Interface variants of a nanobody against ribosomal protein uS8c

The starting design is a nanobody (VHH) modelled across several strands and loops of its target, small ribosomal subunit protein uS8c. All structures are computed, and outcomes reflect predictions about the interface rather than measured affinities.

Target: MIYDKISDMLCRIRNAQLVKHESVHVFNTIQTRKISAILKKEGYIESFSVSPKSEKILEIRLKYLGTQKKPCITNLKRLSWPGLRFYSKYKDIPPVLNGMGVVIVSTSKGLMTDREARANKVGGELVCSIW

Starting design: QVQLVESGGGMVQPGGSLRLSCAASGFTYSYTIDSWVRRAPGKGPEWVSYITSNGGRIDYADSVKGRFTISRDNAKNTLYLQMNSLKPEDTALYYCARLGFDDGRGVDLIWGQGTQVTVSS

Here is the predicted structure of the unmutated complex.
Amino acid sequence: MIYDKISDMLCRIRNAQLVKHESVHVFNTIQTRKISAILKKEGYIESFSVSPKSEKILEIRLKYLGTQKKPCITNLKRLSWPGLRFYSKYKDIPPVLNGMGVVIVSTSKGLMTDREARANKVGGELVCSIW
Amino acid sequence: QVQLVESGGGMVQPGGSLRLSCAASGFTYSYTIDSWVRRAPGKGPEWVSYITSNGGRIDYADSVKGRFTISRDNAKNTLYLQMNSLKPEDTALYYCARLGFDDGRGVDLIWGQGTQVTVSS
Repeated sequence: MIYDKISDMLCRIRNAQLVKHESVHVFNTIQTRKISAILKKEGYIESFSVSPKSEKILEIRLKYLGTQKKPCITNLKRLSWPGLRFYSKYKDIPPVLNGMGVVIVSTSKGLMTDREARANKVGGELVCSIW
Repeated sequence: QVQLVESGGGMVQPGGSLRLSCAASGFTYSYTIDSWVRRAPGKGPEWVSYITSNGGRIDYADSVKGRFTISRDNAKNTLYLQMNSLKPEDTALYYCARLGFDDGRGVDLIWGQGTQVTVSS
């Protein structure tokens, strides 16, 4: 049984993109909503909203590029796990792919990108990476 | 394929010392953040220390400062944790982890399988 809803969210997004679905359903939690907000703000997804059929479900509208419908998200990786957490200070996280990607960091000021963590001078747990 | 293999764990009396090793093999990243993380019985994971591949930036958890020393040997692609003045509360499964950055691959996080350290009379 999968107890990590962040990993479940990333897996569902990855699988939906492989078959080029327009949207994907993930569990609606505080963390998945915050991650979706970052994905939207960074331009990786079109939108997200709570499913009208169930408030426990978050619907994410996926973004594709060009006539071949190449997924906007190339890769999604879970970095920390509930049992094994990877910590870093903001100074030590270099830009991913020269700034083309992001690392989502769980800090005392909330979930944010690696760029935002550097701007706020906070470190934290590395949750996942996207590019 | 990248692998991390820990070694050097074992049983030791309070006040003793152990040196953990973490041998990395496979792809060589341009920049890494290498860490030790431990998990004591019945407790959640605790970050212990990290070291960066460039600049040699090092940091420690307060609970181990002055007793533990992290280092790496770039020629051997091996991470070390020298643990001195060991206490019973240092008993845990110790994992090494590598967060690797590469212009062609993005970001990878690799964990070892862990090595057990037991400090008891």

Numbering is sequential along each chain and follows no antibody scheme. Binder Ala97, Leu99 and Leu109 of CDR3, with framework Tyr95 and Trp111, cover a hydrophobic patch formed by target Leu79, Leu84, Phe86 and Leu126. Binder Tyr31 and Ile33 of CDR1 and Tyr50, Thr52 and Arg57 of CDR2 gather around target Asp92. Binder Asp59 and Asp108 form salt bridges with target Lys89 and Lys77, respectively. Each design is made from and compared with the template, the best design so far.

1. Ser35Thr in CDR1 with Leu109Asp in CDR3 gives a poorer predicted binder. Both original residues touch target Phe86, and the leucine also meets target Leu79. The variant has no reliable pose. Placing a charge on this hydrophobic patch is a plausible cost, although the two mutations are not separated.

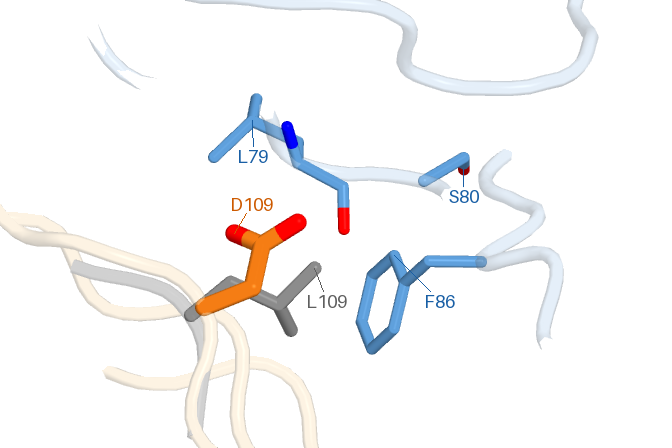
Leu109Asp is overlaid on the template's pose, with the old side chain gray, the new one orange and target Leu79, Ser80 and Phe86 blue. Only one of the repeated predictions is pictured each time, with dashes for its possible hydrogen bonds; the text follows the consensus of the predictions, so the two can differ.

2. The predicted effect of Thr52Arg in CDR2 is negative. The threonine rests against target Asp92. Arginine could in principle pair with that carboxylate, yet the design cannot be placed confidently, suggesting that fit matters more here than complementary charge.

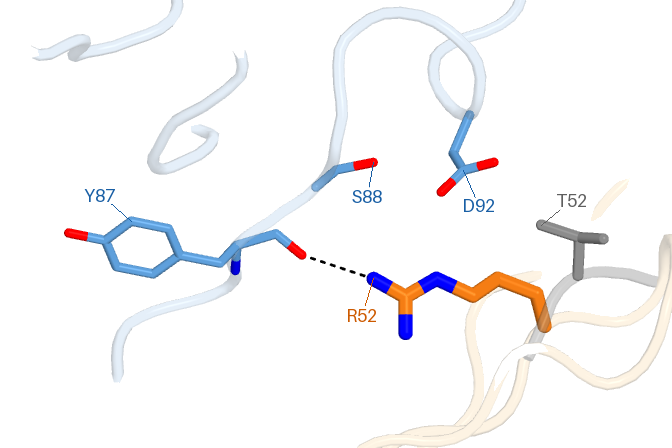
Thr52Arg is shown with target Tyr87, Ser88 and Asp92.

3. Leu99Trp in CDR3 is predicted to be deleterious. The leucine nestles among target Leu79, Phe86 and Leu126, whereas tryptophan leaves the binding mode uncertain. Its double ring is also hydrophobic but may be too large for the space.

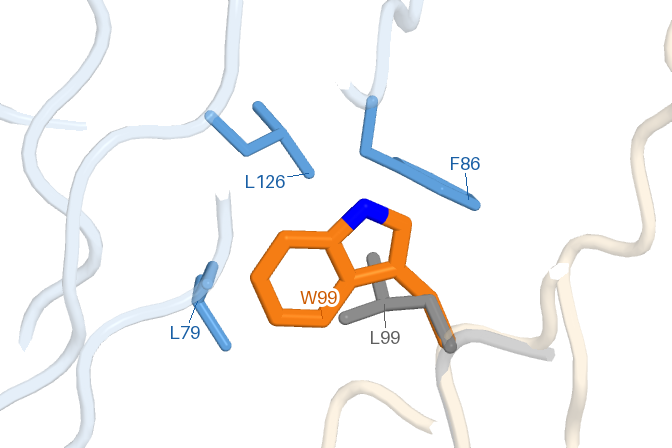
Leu99Trp is overlaid on the template's pose beside target Leu79, Phe86 and Leu126.

4. With Arg57Ser in CDR2, the modelled interface improves greatly. The arginine forms a salt bridge with target Asp92 but also lies against positively charged target Lys89. Serine hydrogen-bonds to the same aspartate, probably relieving repulsion while keeping a polar link. Binder Asp59 still touches target Lys89 but loses its salt bridge. This design becomes the template.

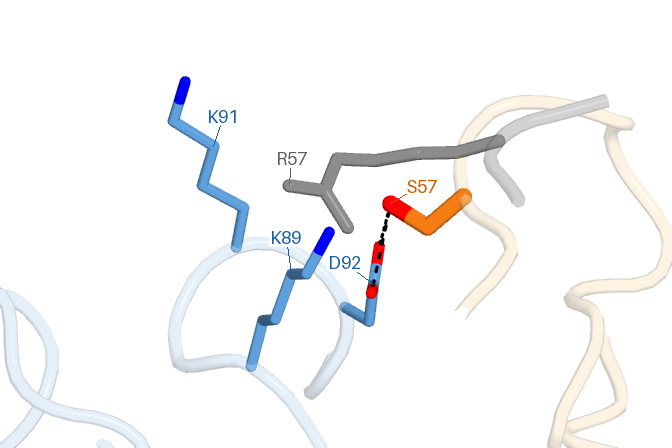
Arg57Ser appears with target Lys89, Lys91 and Asp92.

5. The design combining Ile33Trp in CDR1 and Thr52Trp in CDR2 is expected to be a much weaker binder. In the template, the isoleucine grazes target Phe86, Ser88 and Asp92, and the threonine meets that same aspartate. No dependable pose emerges, perhaps because one or both bulky rings crowd this region.

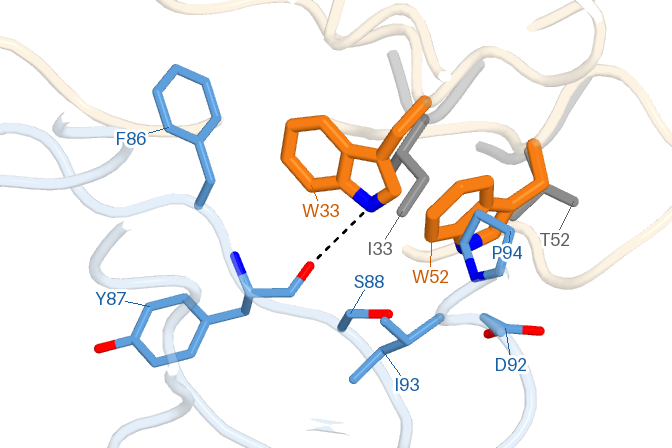
Thr52Trp and Ile33Trp are shown with target residues including Phe86, Ser88 and Asp92.

6. The modelled interface deteriorates with Val107Glu in CDR3. Valine lies against target Val96, Ser129 and Trp131. Glutamate hydrogen-bonds to target Ser129 and, through its backbone, to target Lys77, but gives up both hydrophobic partners. The new bonds apparently do not repay that loss.

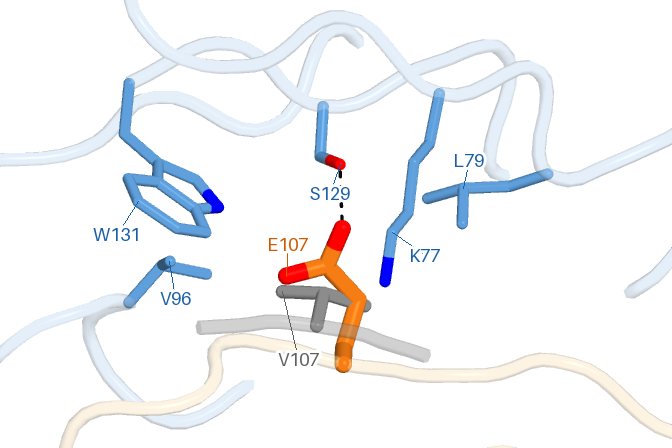
Val107Glu is drawn among target Lys77, Leu79, Val96, Ser129 and Trp131.

7. Thr52Ser in CDR2 and Leu109Pro in CDR3 together have a strongly negative predicted effect. The threonine contacts target Asp92, and the leucine target Leu79 and Phe86. Serine removes a methyl group and proline constrains the backbone, but with no trustworthy pose the contacts cannot explain the decline.

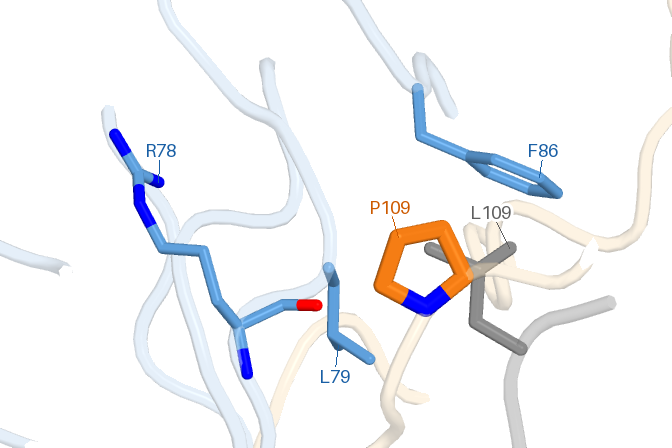
Leu109Pro is overlaid on the template's pose near target Arg78, Leu79 and Phe86.

8. Tyr50His with Ser57Arg, both in CDR2, yields a far poorer predicted binder. The tyrosine lies along target Tyr87 and Ser88 and hydrogen-bonds to the backbone of target Lys89; both it and the serine bond to target Asp92. The variant's placement is uncertain. Disruption of this network and renewed charge repulsion could each contribute.

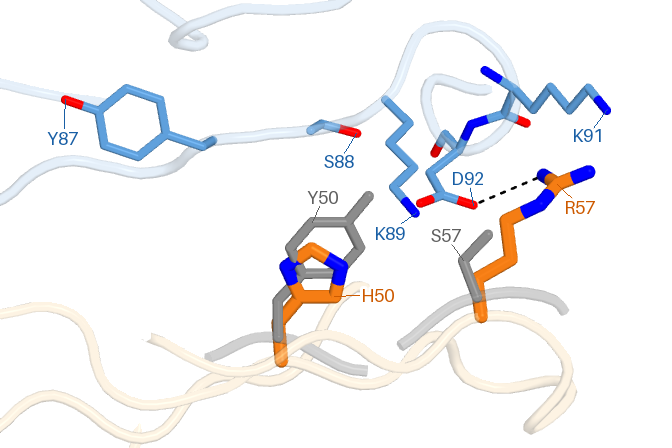
Tyr50His and Ser57Arg appear with target Tyr87, Ser88, Lys89 and Asp92.

9. Asp59Glu in CDR2 is predicted to be beneficial. The template's aspartate simply touches target Lys89, while glutamate adds a salt bridge, presumably helped by the reach of its extra methylene. Binder Phe101 also gains contact with target Ile93. The mutation joins Arg57Ser in the template.

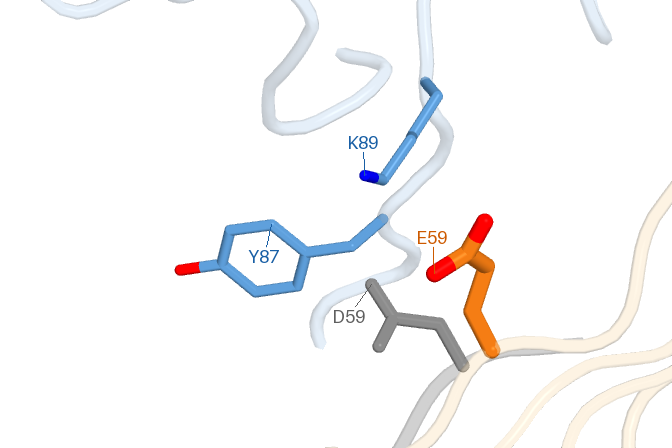
Asp59Glu is shown beside target Tyr87 and Lys89.

10. The predicted effect of Gly104Arg with Leu109Pro, both in CDR3, is positive. Arginine brushes target Leu97, where glycine has no steady contact, and proline keeps the leucine's partners, target Leu79 and Phe86. Binder Leu99 gains contact with target Leu126, while binder Ile33 and Ser35 loosen from target Phe86. Either mutation might favorably stiffen the loop, and both enter the template. The tolerance of proline here casts suspicion on Thr52Ser in design 7, though the backgrounds differ.

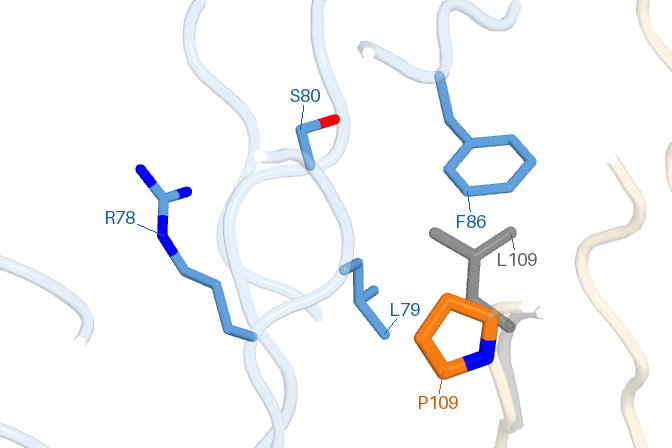
Leu109Pro is drawn with target Arg78, Leu79, Ser80 and Phe86.

11. With Tyr50Leu and Ser57Arg in CDR2, the modelled interface deteriorates sharply. Both new side chains settle against target Tyr87, and their predecessors' hydrogen bonds to target Asp92 and the Lys89 backbone disappear. Binder Thr52 also leaves target Asp92. Losing this polar anchor probably explains the combined result.

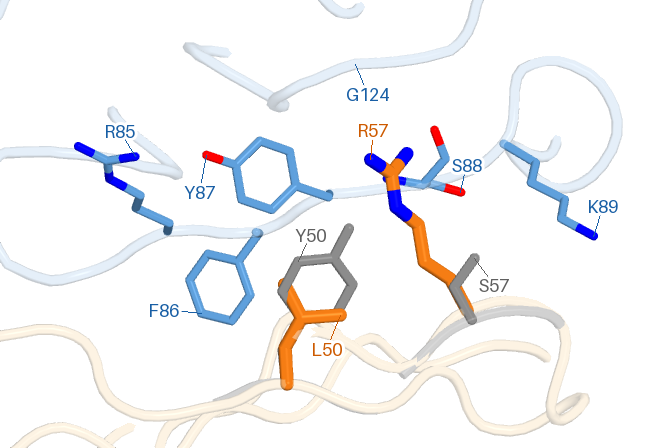
Tyr50Leu and Ser57Arg appear near target Tyr87, Ser88 and Lys89, with the template overlaid on the new pose.

12. Tyr50Met with Glu59Met in CDR2 is predicted to be highly deleterious. Binder Met50 only skims target Tyr87 and Ser88, making neither of the tyrosine's hydrogen bonds. Binder Met59 still touches target Lys89 but offers no opposite charge. Nonpolar side chains seem ill suited to this polar region.

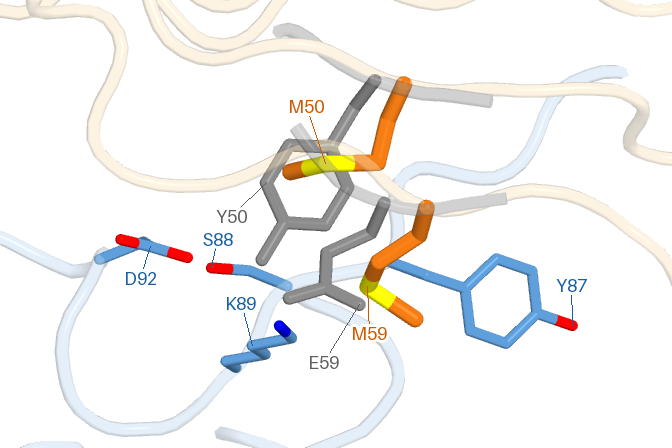
Tyr50Met and Glu59Met are shown with target Tyr87, Ser88, Lys89 and Asp92.

13. A much weaker binder is expected from Ser57Tyr in CDR2 with Pro109Ile in CDR3. Tyrosine trades the serine's bond to target Asp92 for contact with target Tyr87. Isoleucine keeps target Phe86 but meets Leu84 instead of Leu79. The whole pose shifts, and binder Tyr31 and Arg39 lose their hydrogen bonds to the target backbone. Either mutation could drive the displacement.

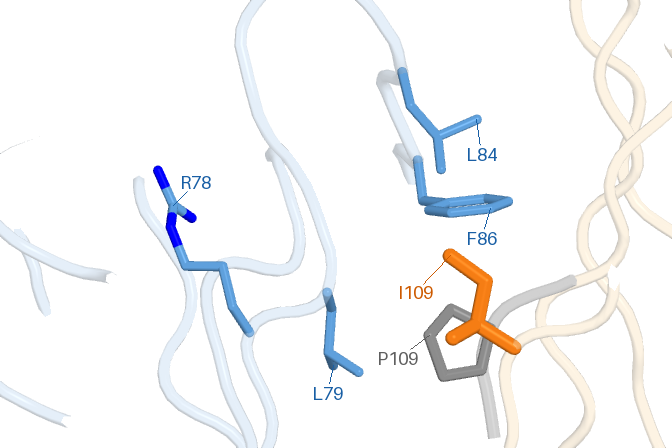
Pro109Ile is drawn with target Arg78, Leu79, Leu84 and Phe86.

14. Arg105Tyr in CDR3 is predicted to be roughly neutral. Arginine makes only glancing contact with target Lys77 and Trp131, and tyrosine only with the latter, so neither seems to contribute much. The template keeps arginine.

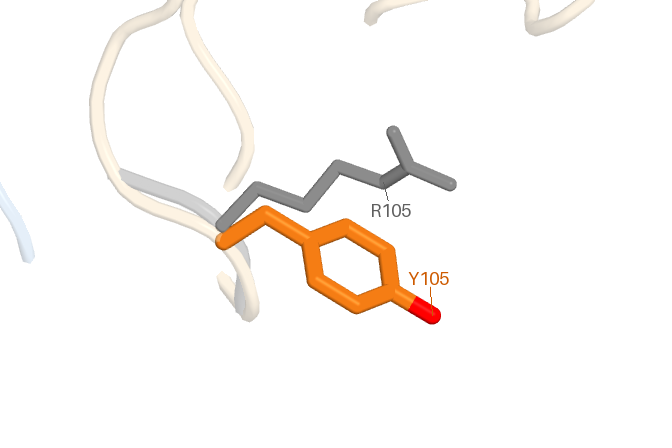
Arg105Tyr is shown with no target residue near enough to draw.

15. Gly106Asn in CDR3 makes a far poorer predicted binder. Glycine lightly touches target Val96, Leu97 and Trp131; asparagine rests on that tryptophan and hydrogen-bonds to target Lys77. These contacts do not explain the result. The loop may need a backbone shape that glycine adopts more easily.

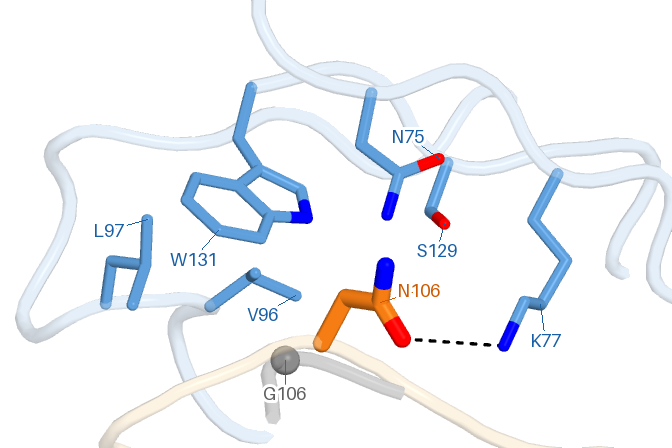
Gly106Asn appears among target residues including Lys77, Val96, Leu97 and Trp131.

16. Arg104Glu in CDR3 leaves predicted binding about unchanged. Both side chains merely brush target Leu97, so charge seems unimportant here. Binder Val107 gains contact with target Val96 and Ser129 without evident benefit, and the template is retained.

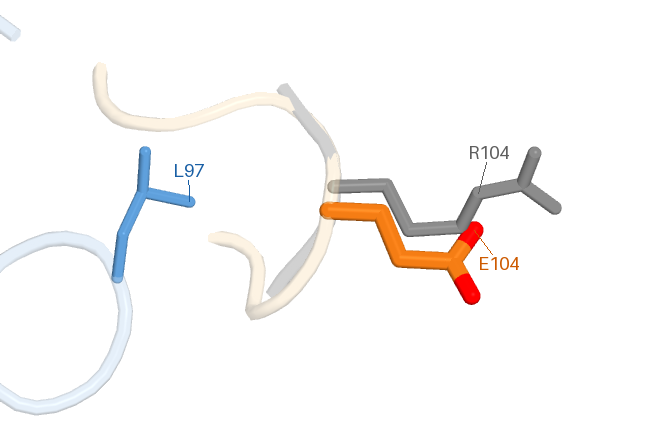
Arg104Glu is shown beside target Leu97.

17. For Ser35Gly in CDR1 with Thr52Lys in CDR2, the predicted effect is strongly negative. The serine scarcely reaches target Phe86, while the threonine sits against target Asp92. The variant finds no convincing pose. As in design 2, a long cationic side chain may fit poorly, although glycine could also destabilize the binder.

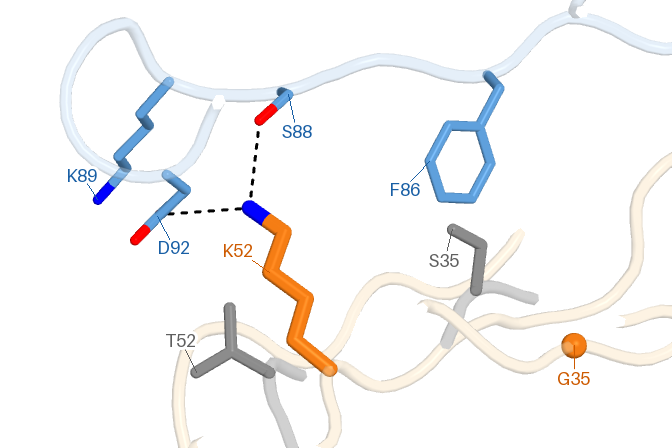
Thr52Lys and Ser35Gly appear with target Phe86, Ser88, Lys89 and Asp92.

18. With Gly106Ile and Pro109Tyr in CDR3, the modelled interface deteriorates markedly. Of the glycine's light contacts, isoleucine retains only target Trp131. Tyrosine keeps target Phe86 but exchanges Leu79 for Lys77 and Trp81. Binder Leu99 loses target Leu79 and Leu126, and binder Tyr95 loses target Leu84, suggesting that the added bulk disturbs coverage of the hydrophobic patch.

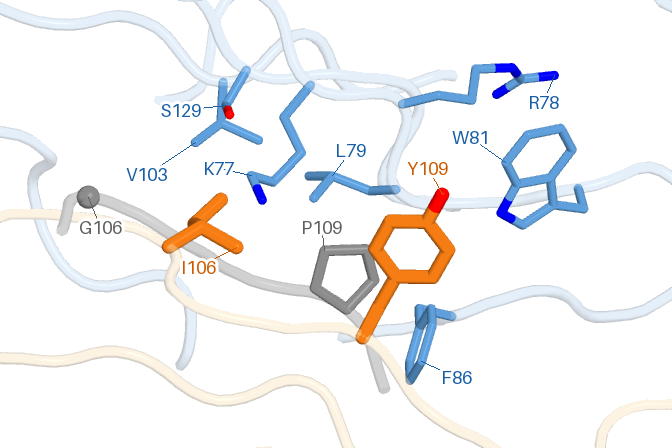
Pro109Tyr and Gly106Ile are drawn with target residues including Lys77, Leu79, Trp81 and Phe86.

Design 10 ranks best overall. It carries Arg57Ser, Asp59Glu, Gly104Arg and Leu109Pro, has a confidently modelled interface and is expected to be a much stronger binder than the starting design.

Final design: QVQLVESGGGMVQPGGSLRLSCAASGFTYSYTIDSWVRRAPGKGPEWVSYITSNGGSIEYADSVKGRFTISRDNAKNTLYLQMNSLKPEDTALYYCARLGFDDRRGVDPIWGQGTQVTVSS

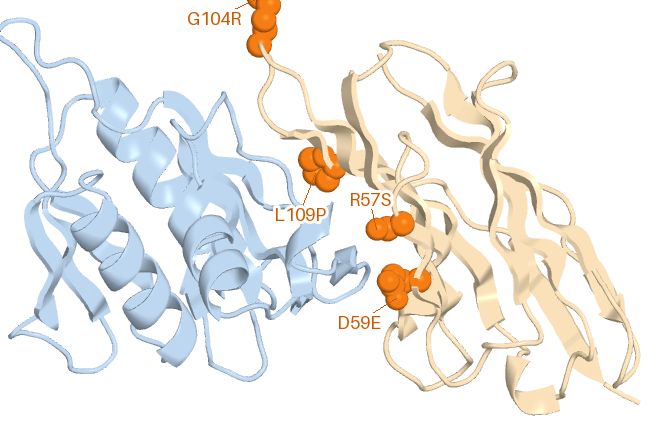
The final complex shows the target in pale blue, the binder in pale orange and side chains that differ from the start as orange spheres.

The predictions favor a binder that joins a polar anchor to a closely fitted hydrophobic surface. Around target Asp92, they favor hydrogen bonds from binder Tyr31, Tyr50 and a small polar Ser57, with compact Thr52 alongside and the longer acidic Glu59 facing target Lys89. Over target Leu79, Leu84, Phe86 and Leu126, they favor modest nonpolar side chains at binder positions 97, 99 and 109, flanked by aromatic Tyr95 and Trp111. Nearby, the preferred binder keeps Gly106, hydrophobic Val107 and the Asp108 salt bridge to target Lys77, while binder positions 104 and 105 appear tolerant.

The predictions disfavor arginine at binder positions 52 and 57, tryptophan at 99, glutamate at 107 and asparagine at 106. Replacing binder Tyr50 or putting a charge at 109 also looks unfavorable, although that evidence comes only from paired mutations.